# Designing a minibinder against a bacterial WYL domain-containing protein

Target sequence: MLDVVAFEPAGDRRWRFPVAALELENSRSDDRVAYSLWKVLCVRAALRVVFCYRRDATEGVALVRHLTDHVVRPMGIVERSNLGGETLLVVGSRDEAATFPYGFFKEWRLDPNTGRFARG

Starting binder: KKKPKKFKVKVFKDEDEMIEDLEKNGDKIDPEASMYVVQIGKFKPPIGSNESELKGLIKYIIYLIIKYLYN

Backbone model:
């Protein structure tokens, strides 16, 4: 189940589909973060975000590589190209807690054509 | 050229809080709001459970939404 959604209100008092869907994954398990990424990729939203946390930037890069190899690359090229919207991994570095939130978090943006995440 | 706009976000800790807000306004969506952000799952704050860190996380979520969807 998603943790946070954002939607634009309509003047007709109706619920609209989310424009943003976010998962907040505090687990140190790479597989739990991979599941969270898979969940947001199953949702059609303009912005998909997974918040995750590691000790430092080196471990963060290792996590991003794991997610690329086990979640994104197994997708077919057509599936990635048809995702639409933006997909982000937002990786907090616990050893940089003093810079929370803006320095603490590093944003990795999915390029669906290459299947790689880039700082962004 | 653009007029200055406030990007007003209403944030709710759960669906019940949002429903209470609607009931106070006669079941009408706030016409001044640009976005509703609602927590629908249970989660622990990223580096602790204190209120300050939760507020910082919410500010960052709003920052991301503006950066990637509205800029």
């Amino acid at each position: 189940m998603l943790d946070v959604v954002a939607f634009e209100p309509a003047g007709d008092r109706r619920w609209r589909f989310p424009v943003a869907a976010l998962e907040l994954e505090n687990s140190r398990s790479d597989d739990r973060v991979a599941y969270s990424l898979w969940k947001v990729l199953c949702v059609r939203a303009a912005l998909r975000v997974v918040f995750c946390y590691r000790r430092d930037a080196t471990e963060g890069v290792a996590l991003v590589r794991h997610l690329t190899d086990h979640v994104v690359r197994p997708m077919g090229i057509v599936e990635r190209s048809n995702l639409g919207g933006e997909t982000l991994l937002v990786v907090g570095s616990r050893d940089e807690a003093a810079t929370f939130p803006y320095g603490f978090f590093k944003e990795w943006r999915l390029d669906p054509n290459t299947g790689r995440f880039a700082r962004g | 050229k653009k007029k200055p706009k406030k990007f007003k976000v209403k944030v709710f800790k759960d669906e019940d809080e949002m429903i209470e807000d609607l009931e106070k306004n006669g079941d009408k969506i706030d016409p001044e709001a640009s976005m509703y952000v609602v927590q629908i799952g249970k989660f622990k704050p990223p580096i602790g459970s204190n209120e300050s860190e939760l507020k910082g996380l919410i500010k960052y979520i709003i920052y991301l939404i503006i950066k990637y969807l509205y800029n």

All structures and outcomes here are computed predictions, with no affinity measurements behind them.

## Trial 1: Asp27Tyr/Ile47Tyr/Lys67Phe

In the starting binder, our first template, Asp27 grazes the target's Arg13, loop residue Ile47 packs against its Phe100 and Phe104, and Lys67 on helix 2 forms a salt bridge with its Glu107.

Predicted affinity falls, and the template stays. The mutant cannot be placed on the target with confidence, so its contacts are unknown. Losing the salt bridge or crowding the phenylalanines could be responsible, but no single mutation can be blamed.

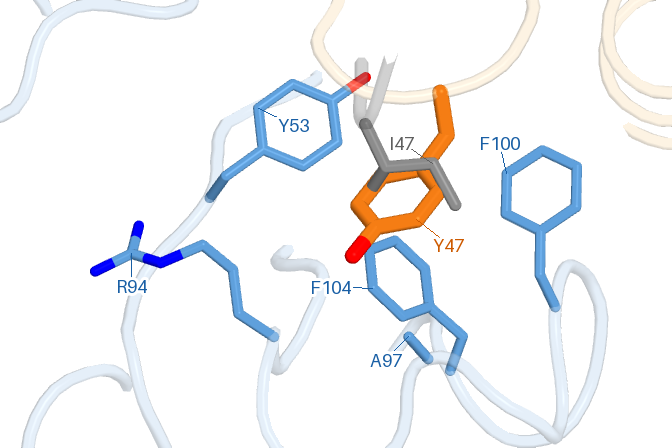
Ile47Tyr near the target's Tyr53, Phe100 and Phe104, with the old side chain gray, the new one orange and target residues blue. Only one of the repeated predictions is pictured each time, with dashes for its possible hydrogen bonds; the text counts only contacts that most of the models share.

## Trial 2: Leu57Ile

Leu57, on the binder's helix 2, rests against the target's Leu24, Phe51 and Phe105.

The mutant scores level with the template and is set aside. Ile57 keeps Leu24 and trades the other partners for Phe100, suggesting that this greasy patch accepts either shape of a mid-sized aliphatic side chain.

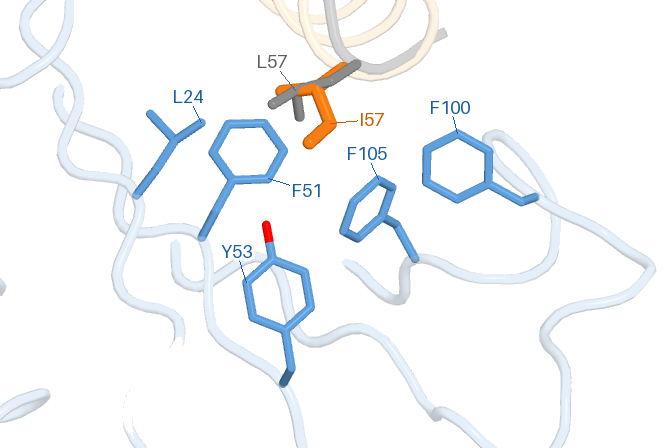
Leu57Ile among the target's Leu24, Phe51, Phe100 and Phe105.

## Trial 3: Ser34Met

Ser34, on the binder's strand 2, only brushes the target's Glu8 and Pro9.

Predicted affinity rises, and the mutant becomes the template. Met34 itself makes just faint contact with target Ala6 and Phe7. Elsewhere, binder Glu15 gains target Met1 and binder Ile61 gains target Val4, while some packing on target Phe7 and Pro9 disappears. The benefit may therefore come from a resettling of the binder.

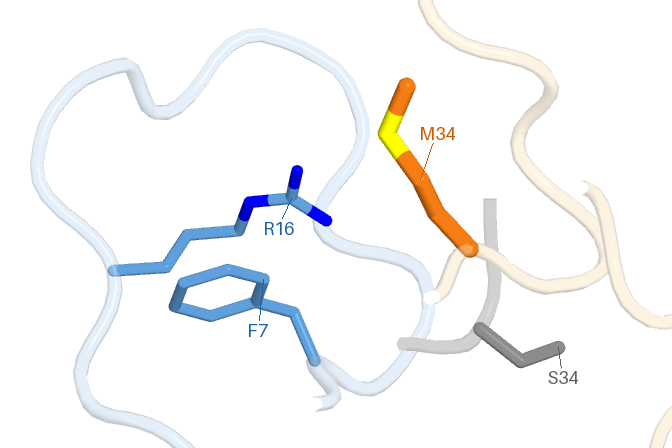
Ser34Met near the target's Phe7 and Arg16, with the old binder laid onto the new pose.

## Trial 4: Tyr36Ile

In the current template, Tyr36 on strand 2 lightly touches the target's Val4, Val5 and Phe7.

The mutant scores above the template and replaces it. Ile36 is also in slight contact, with target Val4, Val5 and Ala6, but binder Met35 now packs on target Phe7 and binder Glu53 on target Phe100. Beta-branched residues favor strands, so isoleucine may steady this segment.

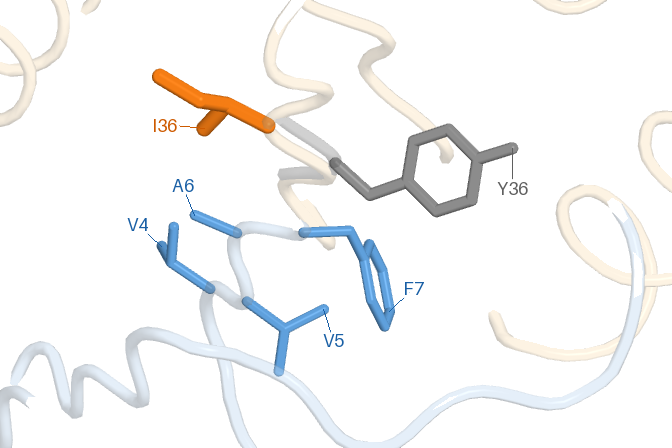
Tyr36Ile beside the target's Val4, Val5, Ala6 and Phe7.

## Trial 5: Pro4Thr

Pro4, in the binder's N-terminal loop, packs against the target's Pro9.

Predicted affinity falls, so proline stays. Thr4 finds no lasting partner. Although helix 2 gains some packing, binder Lys1 loses its salt bridge to target Glu8, and binder Met34 loses target Phe7. Proline's rigid ring probably helps hold this end of the chain in place.

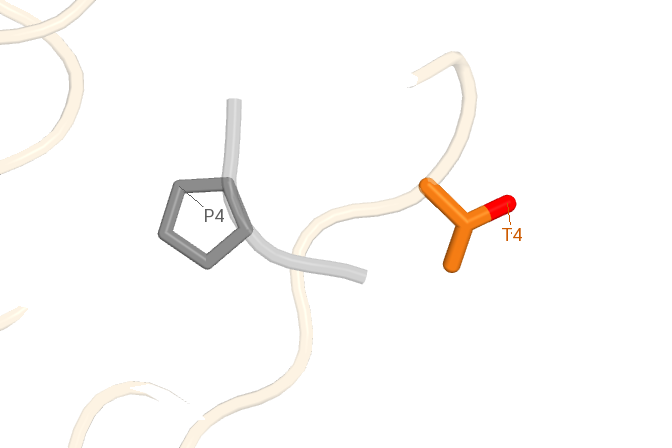
Pro4Thr, with the old binder laid onto the new pose and no target residue close enough to draw.

## Trial 6: Glu53Phe

The binder's Glu53, on helix 2, lies against the target's Phe100.

With phenylalanine here, predicted affinity rises, giving a new template. The ring packs on both Phe100 and Tyr53 of the target. Binder Leu64 also gains target Leu88, while binder Leu57 loses target Phe105. An aromatic surface likely suits another ring better than a carboxylate, which is costly to remove from water.

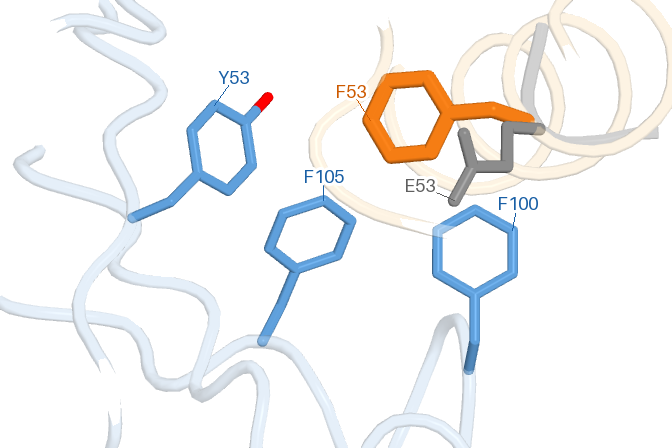
Glu53Phe with the target's Tyr53, Phe100 and Phe105.

## Trial 7: Met35Gln

Met35, on the binder's strand 2, packs on the target's Phe7 and shares a backbone hydrogen bond with it.

Predicted affinity holds steady, and the template is unchanged. Gln35 preserves both interactions. Backbone pairing needs no particular side chain, and glutamine seems long enough to lie against the ring.

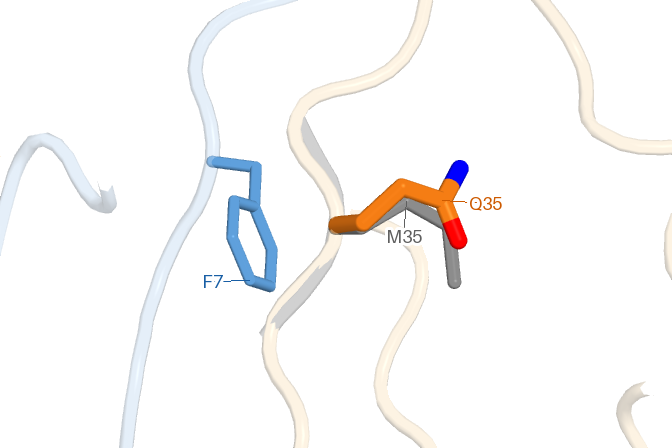
Met35Gln next to the target's Phe7.

## Trial 8: Met35Gln/Gln39Phe/Phe43Met

Binder Met35 pairs with target Phe7 as before. Further along the strand, Gln39 makes a backbone hydrogen bond to target Asp3, and in the following loop Phe43 packs on target Leu24.

This combination scores above the template, and all three mutations carry forward. Gln35 and Met43 retain the old contacts, while Phe39 keeps the backbone bond and adds packing on target Met1. Binder Tyr63 also settles against target Glu107. Since Met35Gln alone was neutral, the gain probably involves positions 39 or 43, whose effects we cannot separate.

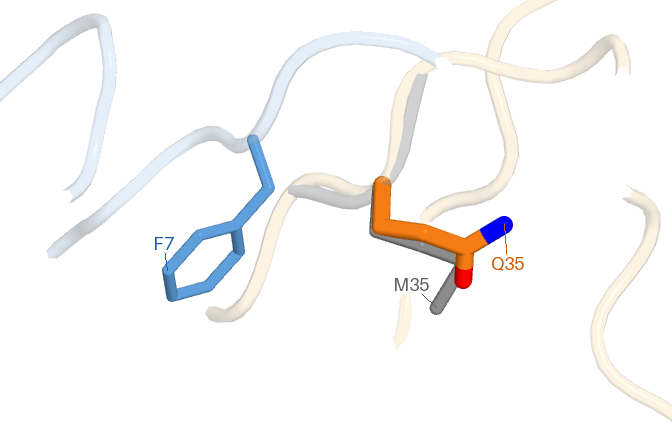
Met35Gln, one of this trial's mutations, against the target's Phe7.

## Trial 9: Glu51Ala

Glu51 sits on the binder's helix 2 without a stable target contact.

The mutant scores alongside the template and is not adopted. Ala51 has no partner either, so this charge appears dispensable.

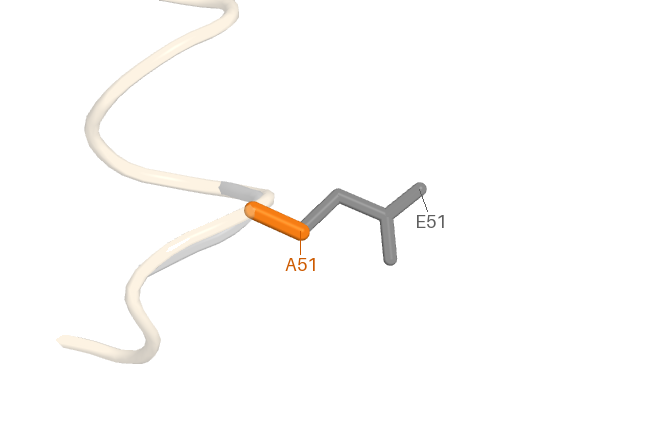
Glu51Ala, with no target residue near enough to draw.

## Trial 10: Tyr60Phe

Tyr60, on the binder's helix 2, nestles among the target's Phe51, Val90, Pro101, Tyr102, Phe105 and Glu107, and hydrogen-bonds to Glu107.

Predicted affinity hardly moves, and tyrosine stays. Phe60 keeps all the packing but lacks the hydrogen bond, implying that filling the pocket matters more than the hydroxyl.

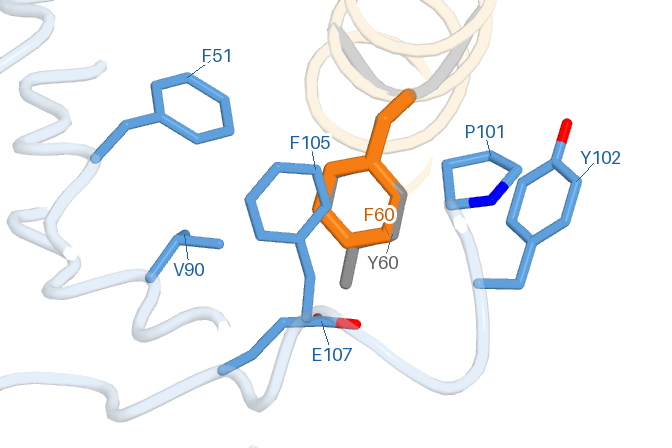
Tyr60Phe amid the target's Phe51, Val90, Pro101, Tyr102, Phe105 and Glu107.

## Trial 11: Tyr63Lys

One helical turn further on, binder Tyr63 packs on the target's Tyr102 and Glu107 and hydrogen-bonds to the latter.

The result is a tie, so the template stands. Lys63 still lies against Tyr102 and forms a salt bridge with Glu107, while binder Leu64 loses target Phe51. A long chain with a positive tip seems a fair substitute for a ring with a hydroxyl.

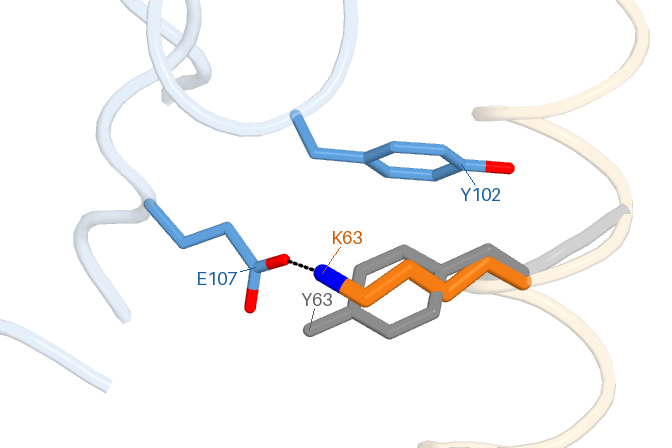
Tyr63Lys beside the target's Tyr102 and Glu107.

## Trial 12: Ile58Val

Ile58 belongs to the binder's helix 2 but makes no consistent contact with the target.

Predicted affinity is essentially unchanged, and isoleucine remains. Val58 also stays clear of the target, which probably explains why the small trim goes unnoticed.

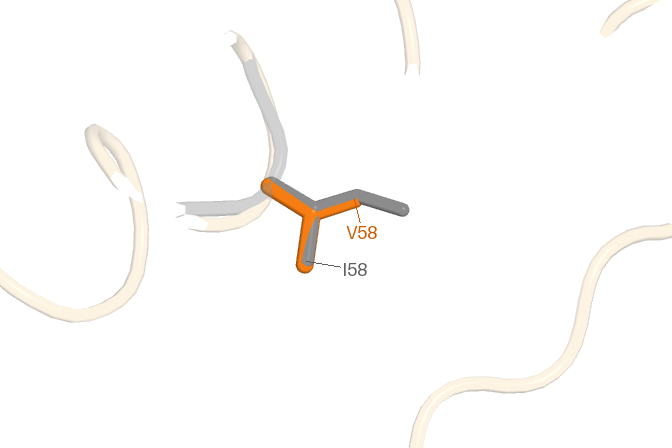
Ile58Val, with no target residue within drawing range.

## Trial 13: Ile29Val

Ile29, in a binder loop, skims the target's Gly11.

The variant scores about even with the template, which we keep. Val29 loses that faint touch, which apparently contributes little.

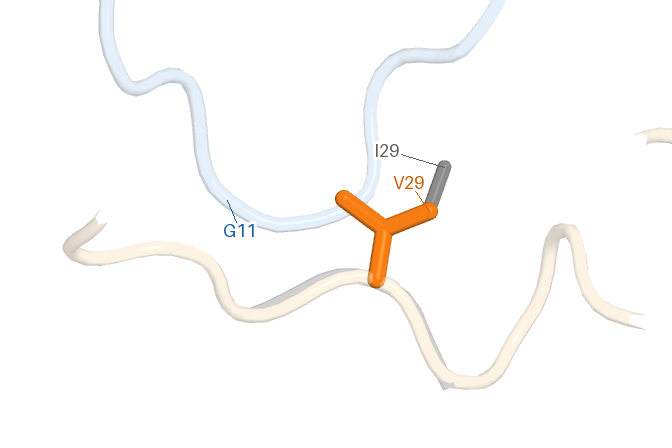
Ile29Val near the target's Gly11.

## Trial 14: Lys3Leu/Tyr60Phe/Tyr63Lys

Lys3, in the binder's N-terminal loop, has no regular partner. Binder Tyr60 and Tyr63 both pack on target Tyr102 and hydrogen-bond to target Glu107.

Predicted affinity neither rises nor falls appreciably, and none of these mutations is kept. Leu3 remains unengaged, while Phe60 and Lys63 behave as they did singly. Binder Tyr68 gains target Glu86, but binder Phe39 and Leu64 lose target Met1 and Phe51, respectively. Both hydroxyls seem expendable, at least with lysine addressing the acid.

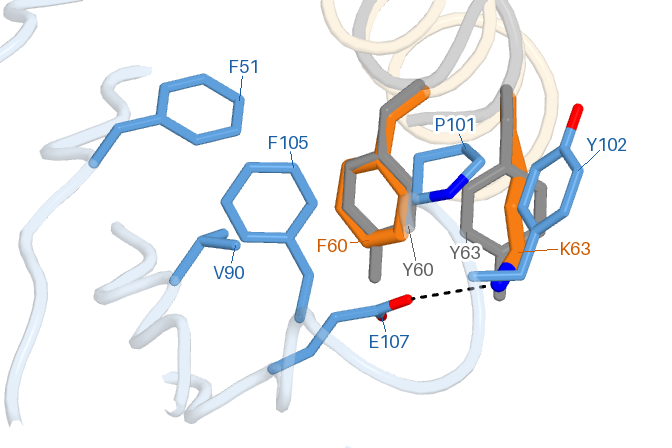
Tyr60Phe/Tyr63Lys with the target's Phe51, Tyr102, Phe105 and Glu107.

## Trial 15: Phe39Tyr

Binder Phe39, on strand 2, packs on the target's Met1 and pairs through its backbone with the target's Asp3.

Tyrosine scores on a par with phenylalanine, leaving the template as it is. Tyr39 retains both interactions and also packs on Asp3. Either ring seems adequate, and an extra contact need not bring a better prediction.

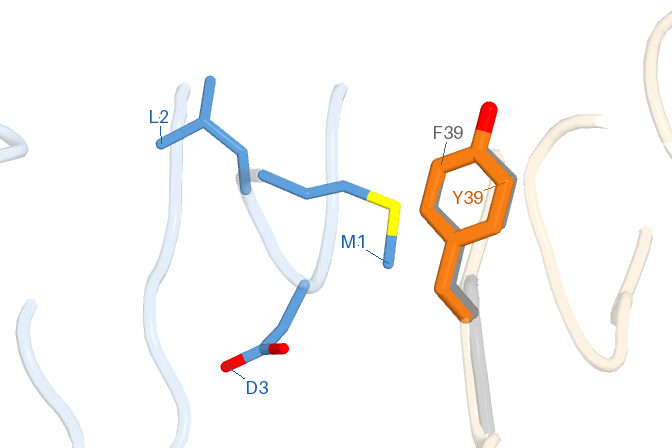
Phe39Tyr alongside the target's Met1, Leu2 and Asp3.

## Trial 16: Tyr60Met

Binder Tyr60 fills the pocket lined by target Phe51, Val90, Pro101, Tyr102 and Phe105, with a hydrogen bond to target Glu107.

There is no clear change in predicted affinity, and the template is retained. Met60 gives up Val90 and the hydrogen bond but keeps the remaining packing. Binder Tyr63 loses target Glu107, and binder Leu64 loses target Val49. Together with Tyr60Phe, this suggests that hydrophobic bulk suffices, aromatic or not.

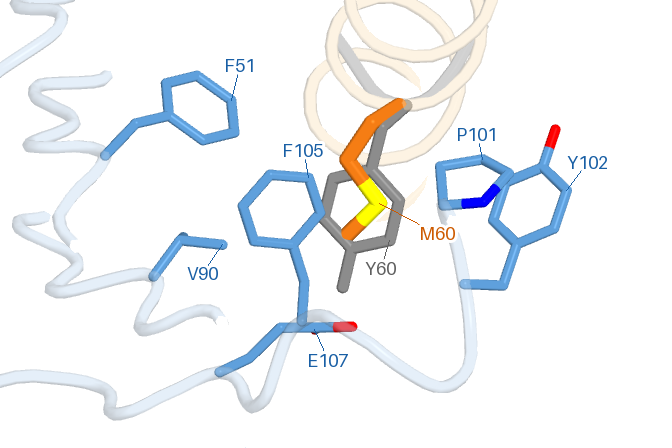
Tyr60Met among the target's Phe51, Val90, Pro101, Tyr102, Phe105 and Glu107.

## Trial 17: Leu57Gly

Leu57, on the binder's helix 2, now packs against the target's Leu24 and Phe51.

The mutant scores below the template and is dropped. Gly57 merely grazes target Phe100, and binder Tyr63 and Leu64 lose packing on target Glu107 and Leu88, respectively. Unlike isoleucine, glycine leaves the hydrophobic patch uncovered, and its flexibility may also loosen the helix.

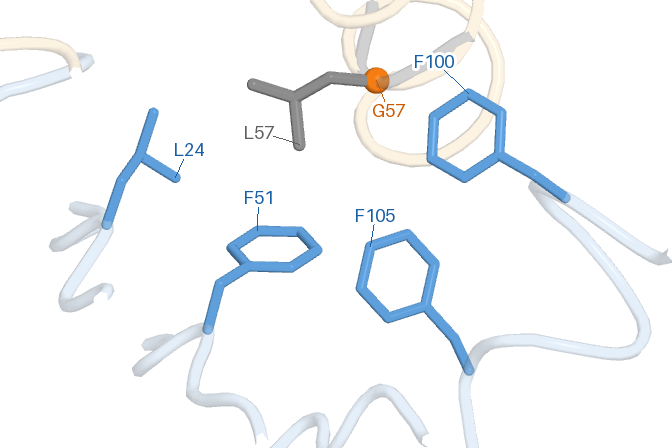
Leu57Gly facing the target's Leu24, Phe51, Phe100 and Phe105.

## The resulting design

The best design is the template from trial 8, carrying Ser34Met/Met35Gln/Tyr36Ile/Gln39Phe/Phe43Met/Glu53Phe. Its predicted affinity is far above that of the starting binder, and its interface is modelled with confidence.

Final sequence: KKKPKKFKVKVFKDEDEMIEDLEKNGDKIDPEAMQIVVFIGKMKPPIGSNESFLKGLIKYIIYLIIKYLYN

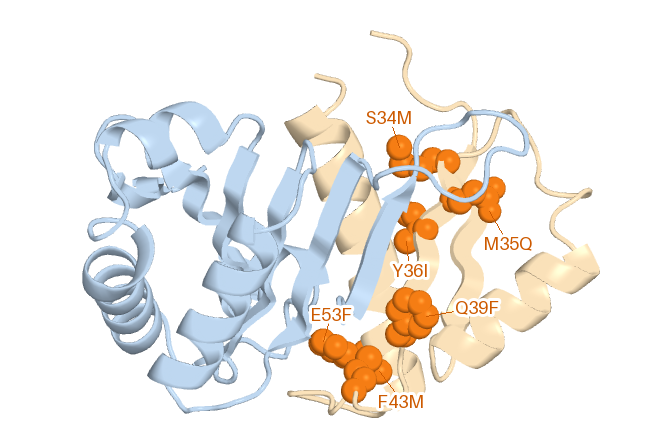
The final complex, with the target pale blue, the binder pale orange and side chains that differ from the start as orange spheres.

## What this target wants from a binder

The predictions favor a strand that pairs with the target's N-terminal strand, with binder positions 35, 37 and 39 making backbone hydrogen bonds to target Phe7, Val5 and Asp3. Methionine at 34 and isoleucine at 36 are preferred to the original residues. Position 35 accepts methionine or glutamine, and 39 either phenylalanine or tyrosine.

They also favor a hydrophobic face on helix 2: phenylalanine at 53 against target Tyr53 and Phe100, leucine or isoleucine at 57 against target Leu24, and a large hydrophobic residue at 60 near target Phe51 and Tyr102. Binder Ile61, Leu64, Tyr68 and Leu69 extend this face, though they were never varied. Target Glu107 is met by binder Lys67 and by either tyrosine or lysine at 63.

The predictions argue against glycine at binder position 57, threonine in place of Pro4, and the combination Asp27Tyr/Ile47Tyr/Lys67Phe. Trimming side chains with little or no target contact, as at 29, 51 and 58, brings no predicted gain.